The target is a bacterial nucleic acid-binding protein containing a PIN domain: MTEKSEKYLIDSNIIIYHLNGENSATEFLRSNVSQSYISRITFIEVLSFDFMKDEKEDVLNLLRRFEIIDTTDAIAMRAIENRKLKKIKLADNIIASTAQVDDLVLVTKNIKDFNGLNVRVLNIFA

The starting design is a minibinder of 75 residues: QSSSDSGFVLLLISVQTRRRIARLEREAEERGLSPEEVRERMREIFEEELEALRRFNPSPEEVEEFREMERSYLQ

Computed backbone of the complex, before any changes:
Amino acid sequence: MTEKSEKYLIDSNIIIYHLNGENSATEFLRSNVSQSYISRITFIEVLSFDFMKDEKEDVLNLLRRFEIIDTTDAIAMRAIENRKLKKIKLADNIIASTAQVDDLVLVTKNIKDFNGLNVRVLNIFA
Amino acid sequence: QSSSDSGFVLLLISVQTRRRIARLEREAEERGLSPEEVRERMREIFEEELEALRRFNPSPEEVEEFREMERSYLQ
């Protein structure tokens, strides 16, 4: 069975681990880019790192290979509901809400940050 | 499934490589590393990243483009 039906939302830490040379992150991104998305929040978080200017253009080009999901009203409303269930940082909440609304598997190292939310999570480092 | 085009592997490795070079250059400025030491460390980085690139079955064009980047840094 070679059909891949899973679609992924890539968290900021996966991108950063790749940039720091972590092969597991690199392999995941290489294998799954056509099925992978990022939140606009991830786009902002990654590009907010202190990159040198030529490095920043490279990172921008990398991020643009993913489909970027902007924060819609539906995602915002889900984030509001999530705050009722768990004290969670706004950025993480919008990322989880994006995965919930668009039925994506959230790929992250920090699975505990999302415990108690109705979101599917994959830790590729386990 | 050919989900990534041939350019994605090169992009992944090139971004990683440039970041490692940027960190080396910052370290060299902060610590006063000699130009010769910097070049040797760059050479090591490119060797490692070329090996990483090859593990992902790059096209000949992707390998040549990576080699061009290497030459531009080591010249």

The site on the target is mostly helical. Leu29, Val33, Leu62 and Phe66 form a hydrophobic patch bordered by Arg30 and Arg65. Nearby lie His18, Asn20, Thr26 and Glu27, and farther along are the acidic Glu55 and Asp58 and a loop bearing Phe51 and Met52. The binder lays its first helix across this surface, with position 56 reaching in from its second helix.

All structures and effects described here are predicted, and none rests on a binding measurement. Substitutions are always in the binder, and each design is compared with the working design, the best one so far.

With Arg23Tyr, in the first helix, predicted binding is unchanged. The arginine hydrogen-bonds to the target's Asn20, whereas the tyrosine finds no lasting partner, so that bond seems to be worth little. The starting sequence remains the working design.

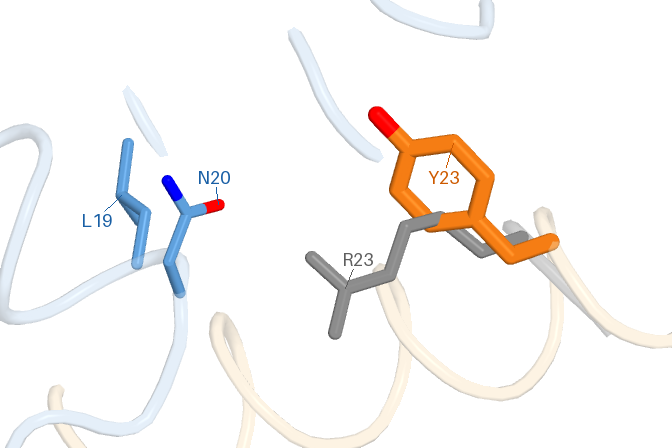
Arg23Tyr beside target Leu19 and Asn20, with the old side chain in gray, the new one in orange and target residues in blue. Each close-up shows one of several predicted models, with close polar atoms joined by dashes; the text goes by what most predictions agree on, which may be fewer bonds.

Phe56His, in the second helix, is predicted to be tolerated. Histidine rests against the same target residues, Thr26, Glu27 and Arg30, and adds a hydrogen bond to Glu27, while binder Leu11 loses touch with target Asn61. The more polar ring brings no net gain and is not kept.

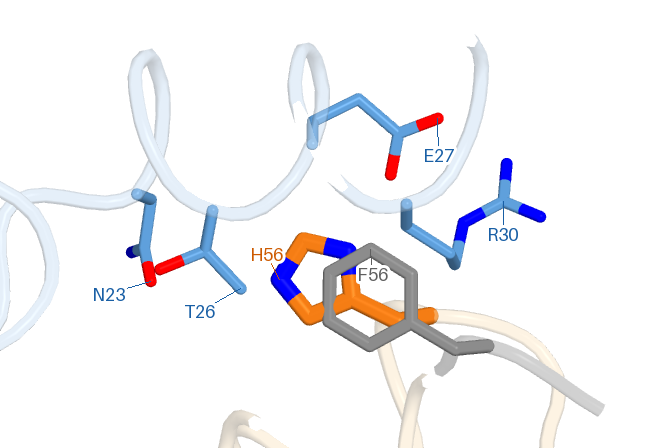
Phe56His with target Thr26, Glu27 and Arg30.

Gln1Thr leaves predicted binding unchanged. Neither side chain makes a stable contact with the target from the binder's N-terminal loop, and glutamine stays.

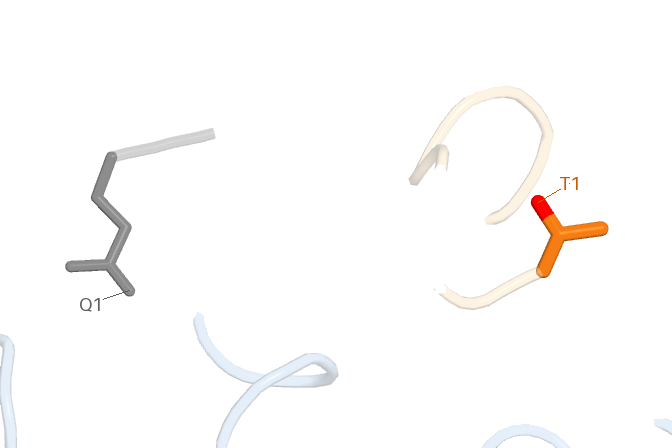
Gln1Thr, with the old binder overlaid on the new pose and no target residue near enough to show.

Leu12Tyr is strongly disfavored by the calculation. This leucine sits in the middle of the interface, against target His18, Leu29, Arg30 and Leu62, with a backbone hydrogen bond to His18. The tyrosine design cannot be placed reliably on the target, perhaps because a long, rigid phenol does not fit the leucine's space.

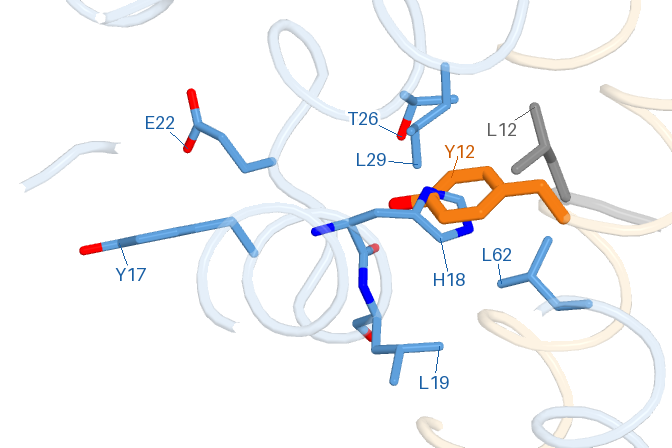
Leu12Tyr overlaid on the earlier pose, among target His18, Thr26, Leu29 and Leu62.

Asp5Ser + Phe8Leu + Leu11Ile is predicted to be very damaging. Before the change, Asp5 only grazes target Arg65, Phe8 lies against target Arg30, Val33, Leu62 and Arg65, and Leu11 meets target Asn61 and Leu62. Afterward, no dependable binding mode emerges. Disturbed hydrophobic packing is a likely cause, but this design cannot separate the three effects.

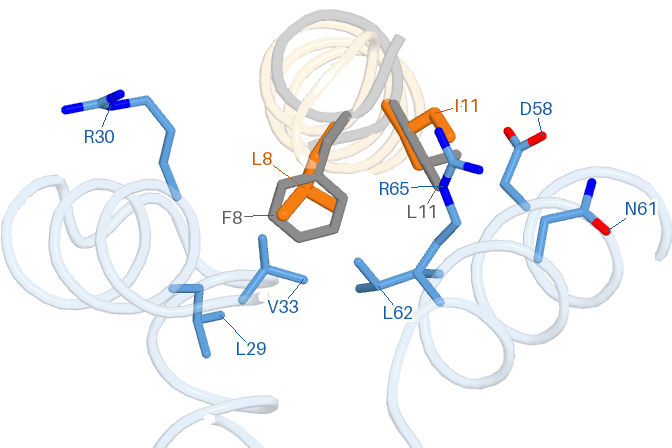
Phe8Leu and Leu11Ile facing target Arg30, Val33, Asn61, Leu62 and Arg65.

Phe8Ser alone is computed to be highly unfavorable. The binder again has no well-defined position on the target. A small, polar serine presumably cannot cover the nonpolar surface around target Val33 and Leu62 that the phenyl ring buries.

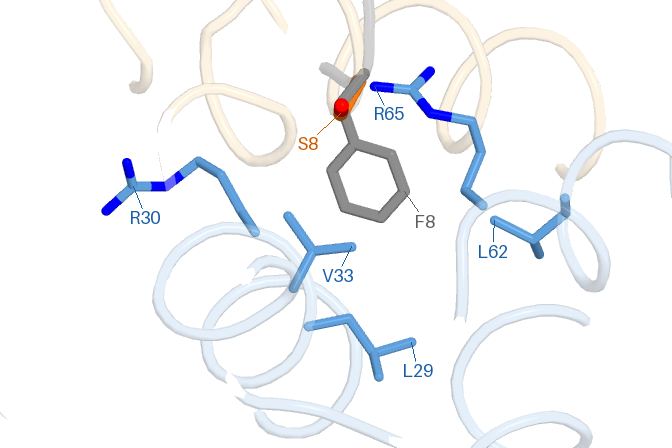
Phe8Ser overlaid on the earlier pose, near target Val33, Leu62 and Arg65.

With Phe56Leu, predicted binding is greatly improved. Leucine keeps the packing against target Thr26, Glu27 and Arg30 and adds a backbone hydrogen bond to Arg30. Elsewhere, binder Ser6 gains a backbone hydrogen bond to target Arg65, and binder Gln16 bonds to target His18, although the contacts of binder Leu12 with target Leu62 and of Gln16 with target Gly21 lapse. A compact aliphatic group may let the binder settle better than either ring does. This becomes the working design.

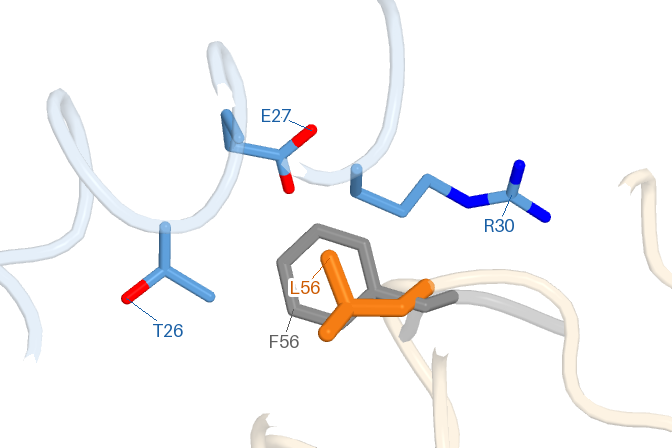
Phe56Leu against target Thr26, Glu27 and Arg30.

Leu12Ile + Arg19Tyr + Arg23Val is predicted to be harmless. Isoleucine still meets target His18 and Leu29, though not Arg30. Tyrosine gives up Arg19's salt bridge to target Glu55 and lies against target Leu19 and Phe51, and the hydrogen bonds from positions 19 and 23 to target Asn20 disappear. Binder Leu11 and Leu56 also shed contacts, but binder Arg26 now pairs with Glu55, which may compensate. The set is not carried forward.

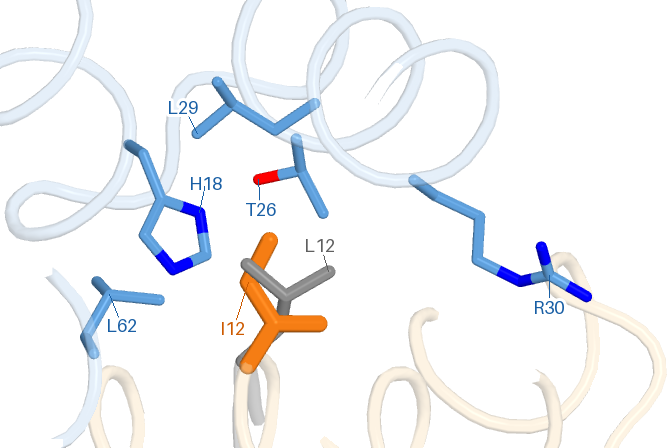
Leu12Ile among target His18, Leu29 and Arg30.

The calculation favors Val9Gly. Valine leans on target Arg30, which glycine scarcely reaches. Binder Phe8 now extends to target Phe66, binder Leu12 to target Thr26 and binder Arg26 to target Met52, while binder Gln16 and Leu56 lose some hydrogen bonding. Glycine usually costs helix stability, so the gain may come from making room for its neighbors to pack. Gly9 joins Leu56 in the working design.

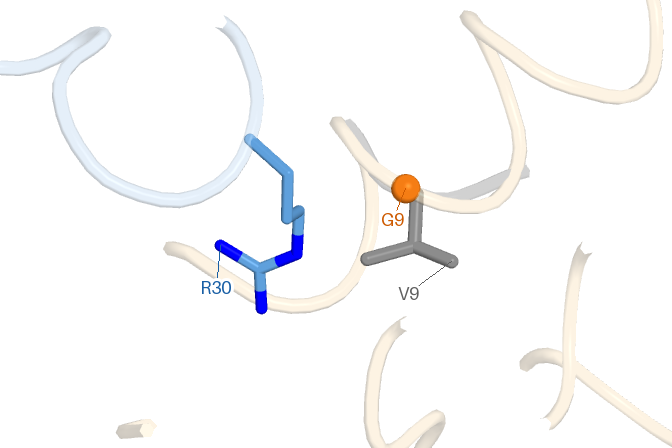
Val9Gly next to target Arg30.

Gln1Ile + Arg23Tyr + Glu49Gln is predicted to be advantageous. Positions 1 and 49 have no lasting target contact before or after. Arg23 by now only brushes target Asn20, whereas tyrosine lies against target Met52, whose thioether suits an aromatic partner. Binder Ala22 also reaches Met52, and binder Gln16 regains a hydrogen bond to target His18. Tyrosine is a plausible contributor, but it is not isolated here and is neutral in the starting design. All three substitutions enter the working design.

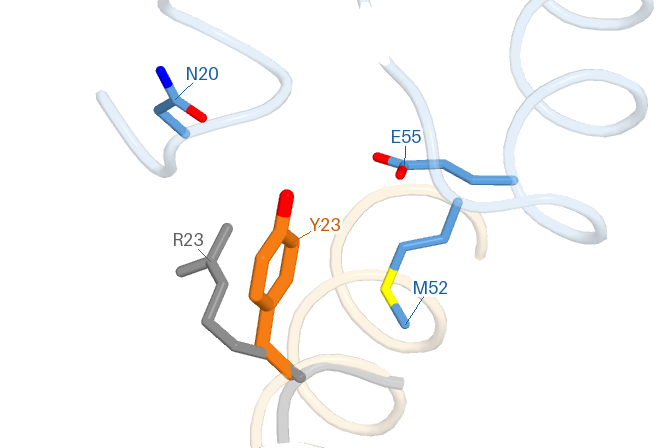
Arg23Tyr with target Asn20, Met52 and Glu55.

Phe8Ile + Leu56Phe + Met69Phe sharply reduces predicted binding. Isoleucine retains target Val33 and Arg65 but loses Leu29, Arg30, Leu62 and Phe66. Phenylalanine at 56 undoes an earlier favorable substitution and misses target Glu27, while position 69, in the third helix, stays off the interface. Binder Gln16 and Arg19 lose hydrogen bonds too. Positions 8 and 56 probably both contribute to the decline.

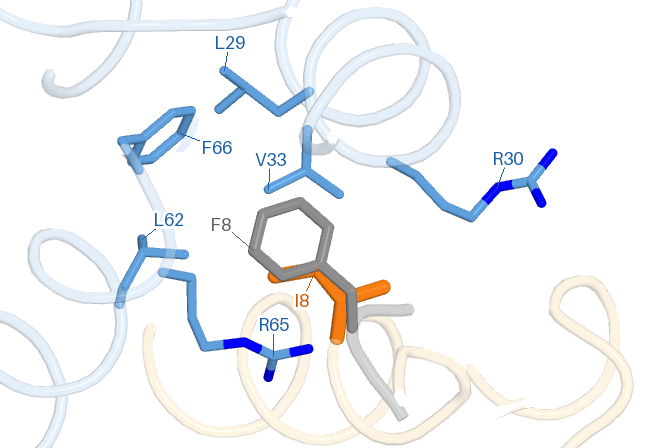
Phe8Ile facing target Leu29, Val33, Leu62, Arg65 and Phe66.

Phe8Leu by itself is computed to be unfavorable. Leucine touches target Arg30, Val33 and Arg65 but falls short of Leu29, Leu62 and Phe66. Hydrophobic character alone seems insufficient here, and the reach and flat face of the ring appear to matter.

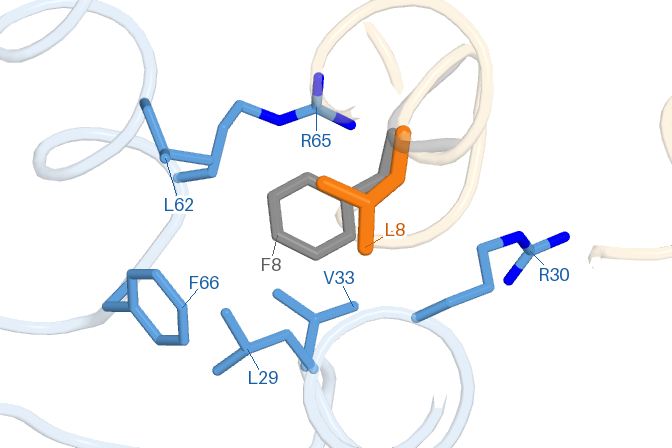
Phe8Leu with target Leu29, Arg30, Val33, Leu62, Arg65 and Phe66.

For Ile1Leu + Gln16Asn + Arg19Glu, predicted binding is reduced. Position 1 remains free of the target. The shorter asparagine keeps the bond to the backbone of target His18 but loses those to the His18 side chain and target Thr26. Glutamate forfeits Arg19's hydrogen bonds to target Leu19 and Asn20, and puts an acid against target Glu55 in place of a salt bridge. Either interface change could explain the result.

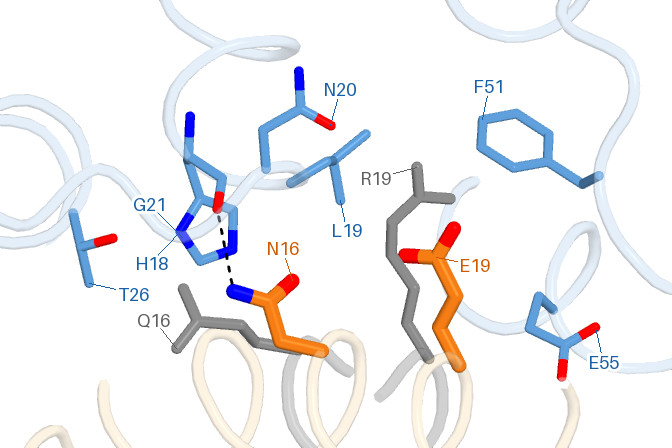
Gln16Asn and Arg19Glu near target His18, Leu19, Asn20, Thr26 and Glu55.

Ala22Glu is disfavored by the calculation. Both side chains touch target Met52 from the first helix, but glutamate brings its negative charge close to target Glu55. Repulsion is the likely reason.

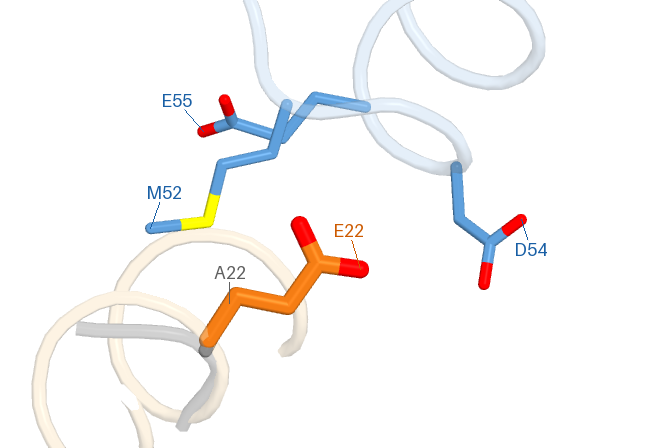
Ala22Glu beside target Met52, Asp54 and Glu55.

Leu12Pro is predicted to be severely damaging. In the working design the leucine contacts target His18, Thr26, Leu29, Arg30 and Leu62, and with proline no convincing complex forms. Proline has less reach and lacks the amide hydrogen a helix needs, so it probably disrupts both packing and backbone.

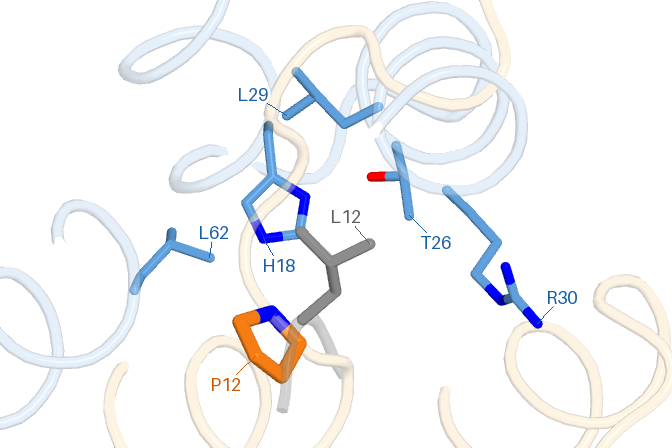
Leu12Pro overlaid on the earlier pose, among target His18, Thr26, Leu29, Arg30 and Leu62.

Predicted binding is unchanged by Asp5Ser. The aspartate, in the N-terminal loop, now forms a salt bridge with target Arg30, while serine only skims target Arg30, Val33 and Arg65. An ion pair on a flexible loop may offer little over contact with water. The working design keeps Asp5.

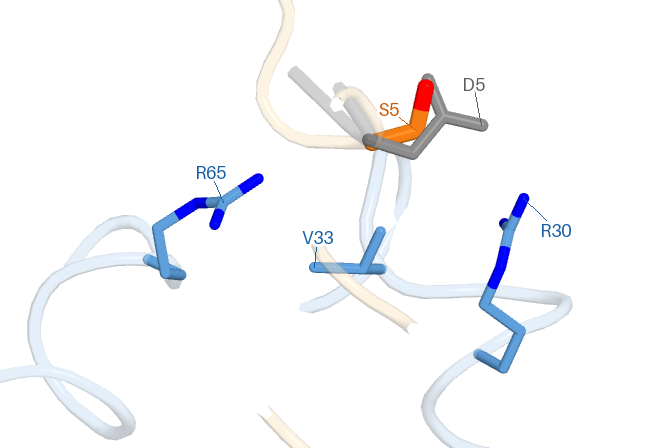
Asp5Ser near target Arg30, Val33 and Arg65.

Ala22Leu is predicted to be tolerated. Leucine keeps the contact with target Met52 and also touches Glu55, without benefit, so alanine stays. Since a larger neutral group fits, glutamate's penalty here looks more like a matter of charge than of size.

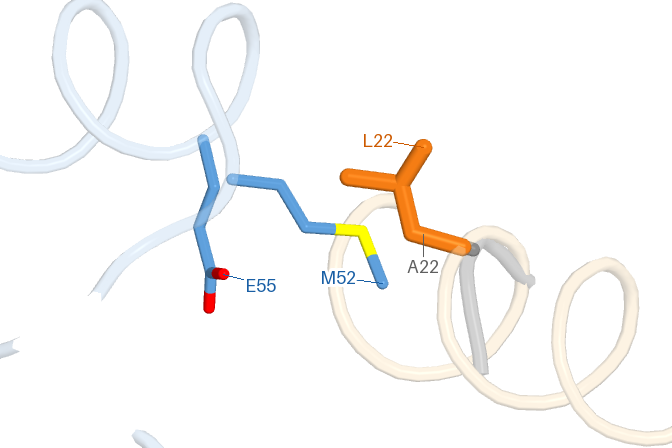
Ala22Leu beside target Met52 and Glu55.

Arg26Trp, farther along the first helix, is computed to be unfavorable. Both residues lie against target Met52, so the contacts do not explain the difference. Losing a positive charge near an acidic part of the target is one possibility.

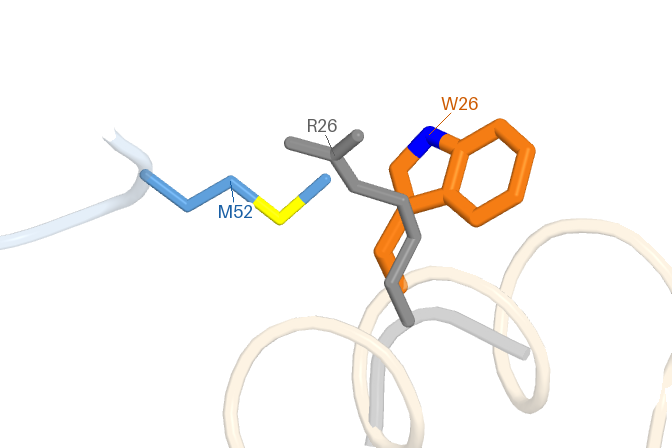
Arg26Trp next to target Met52.

The calculation strongly disfavors Ile1Gln + Ser2Glu + Phe8Arg. Positions 1 and 2 have no stable contacts to lose, whereas Phe8 covers the target's hydrophobic patch, and the new design has no reliable placement. Arginine would put a positive charge on that patch between target Arg30 and Arg65, making it the likeliest cause, although it is not tested alone.

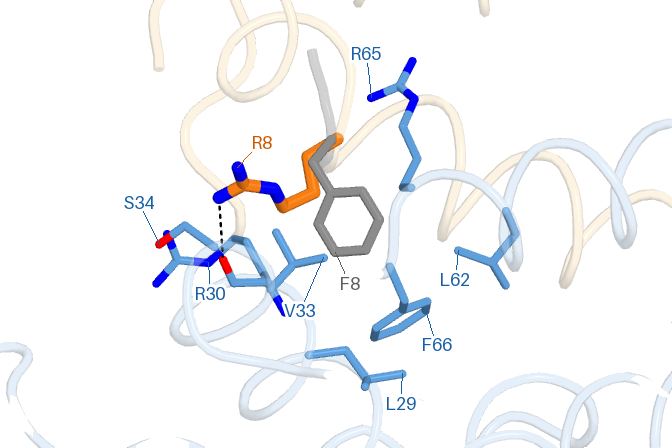
Phe8Arg facing target Arg30, Val33, Leu62, Arg65 and Phe66.

The best design overall carries Gln1Ile + Val9Gly + Arg23Tyr + Glu49Gln + Phe56Leu, and its predicted binding is greatly improved over the start, with a confidently modelled interface: ISSSDSGFGLLLISVQTRRRIAYLEREAEERGLSPEEVRERMREIFEEQLEALRRLNPSPEEVEEFREMERSYLQ

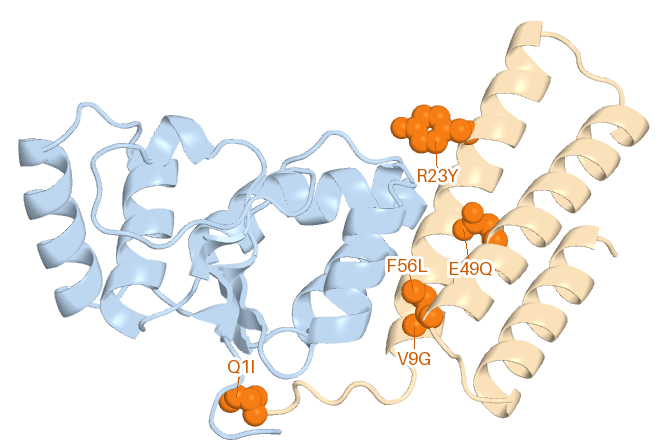
The final complex, with the target in pale blue, the binder in pale orange and side chains that differ from the start as orange spheres.

Against this target, the predictions favor a helix anchored by Phe8 on the hydrophobic patch and by an aliphatic residue at 12, beside target His18 and Leu29. Leucine serves there, and isoleucine is tolerated in one combination. Next to target Arg30 they favor less bulk, with glycine over valine at binder position 9 and leucine over phenylalanine at 56.

Along the polar stretch, the favored design has Gln16 bonding to target His18 and Thr26, and Arg18 and Arg19 pairing with target Asp58 and Glu55, though Arg19 is replaceable in at least one setting. Binder Ala22, Tyr23 and Arg26 gather around target Met52, with a neutral side chain preferred at 22. Position 1 and the salt bridge from position 5 appear to matter little.

The predictions argue against smaller or charged residues at 8, tyrosine or proline at 12, tryptophan at 26, and acidic side chains facing the target's Glu55.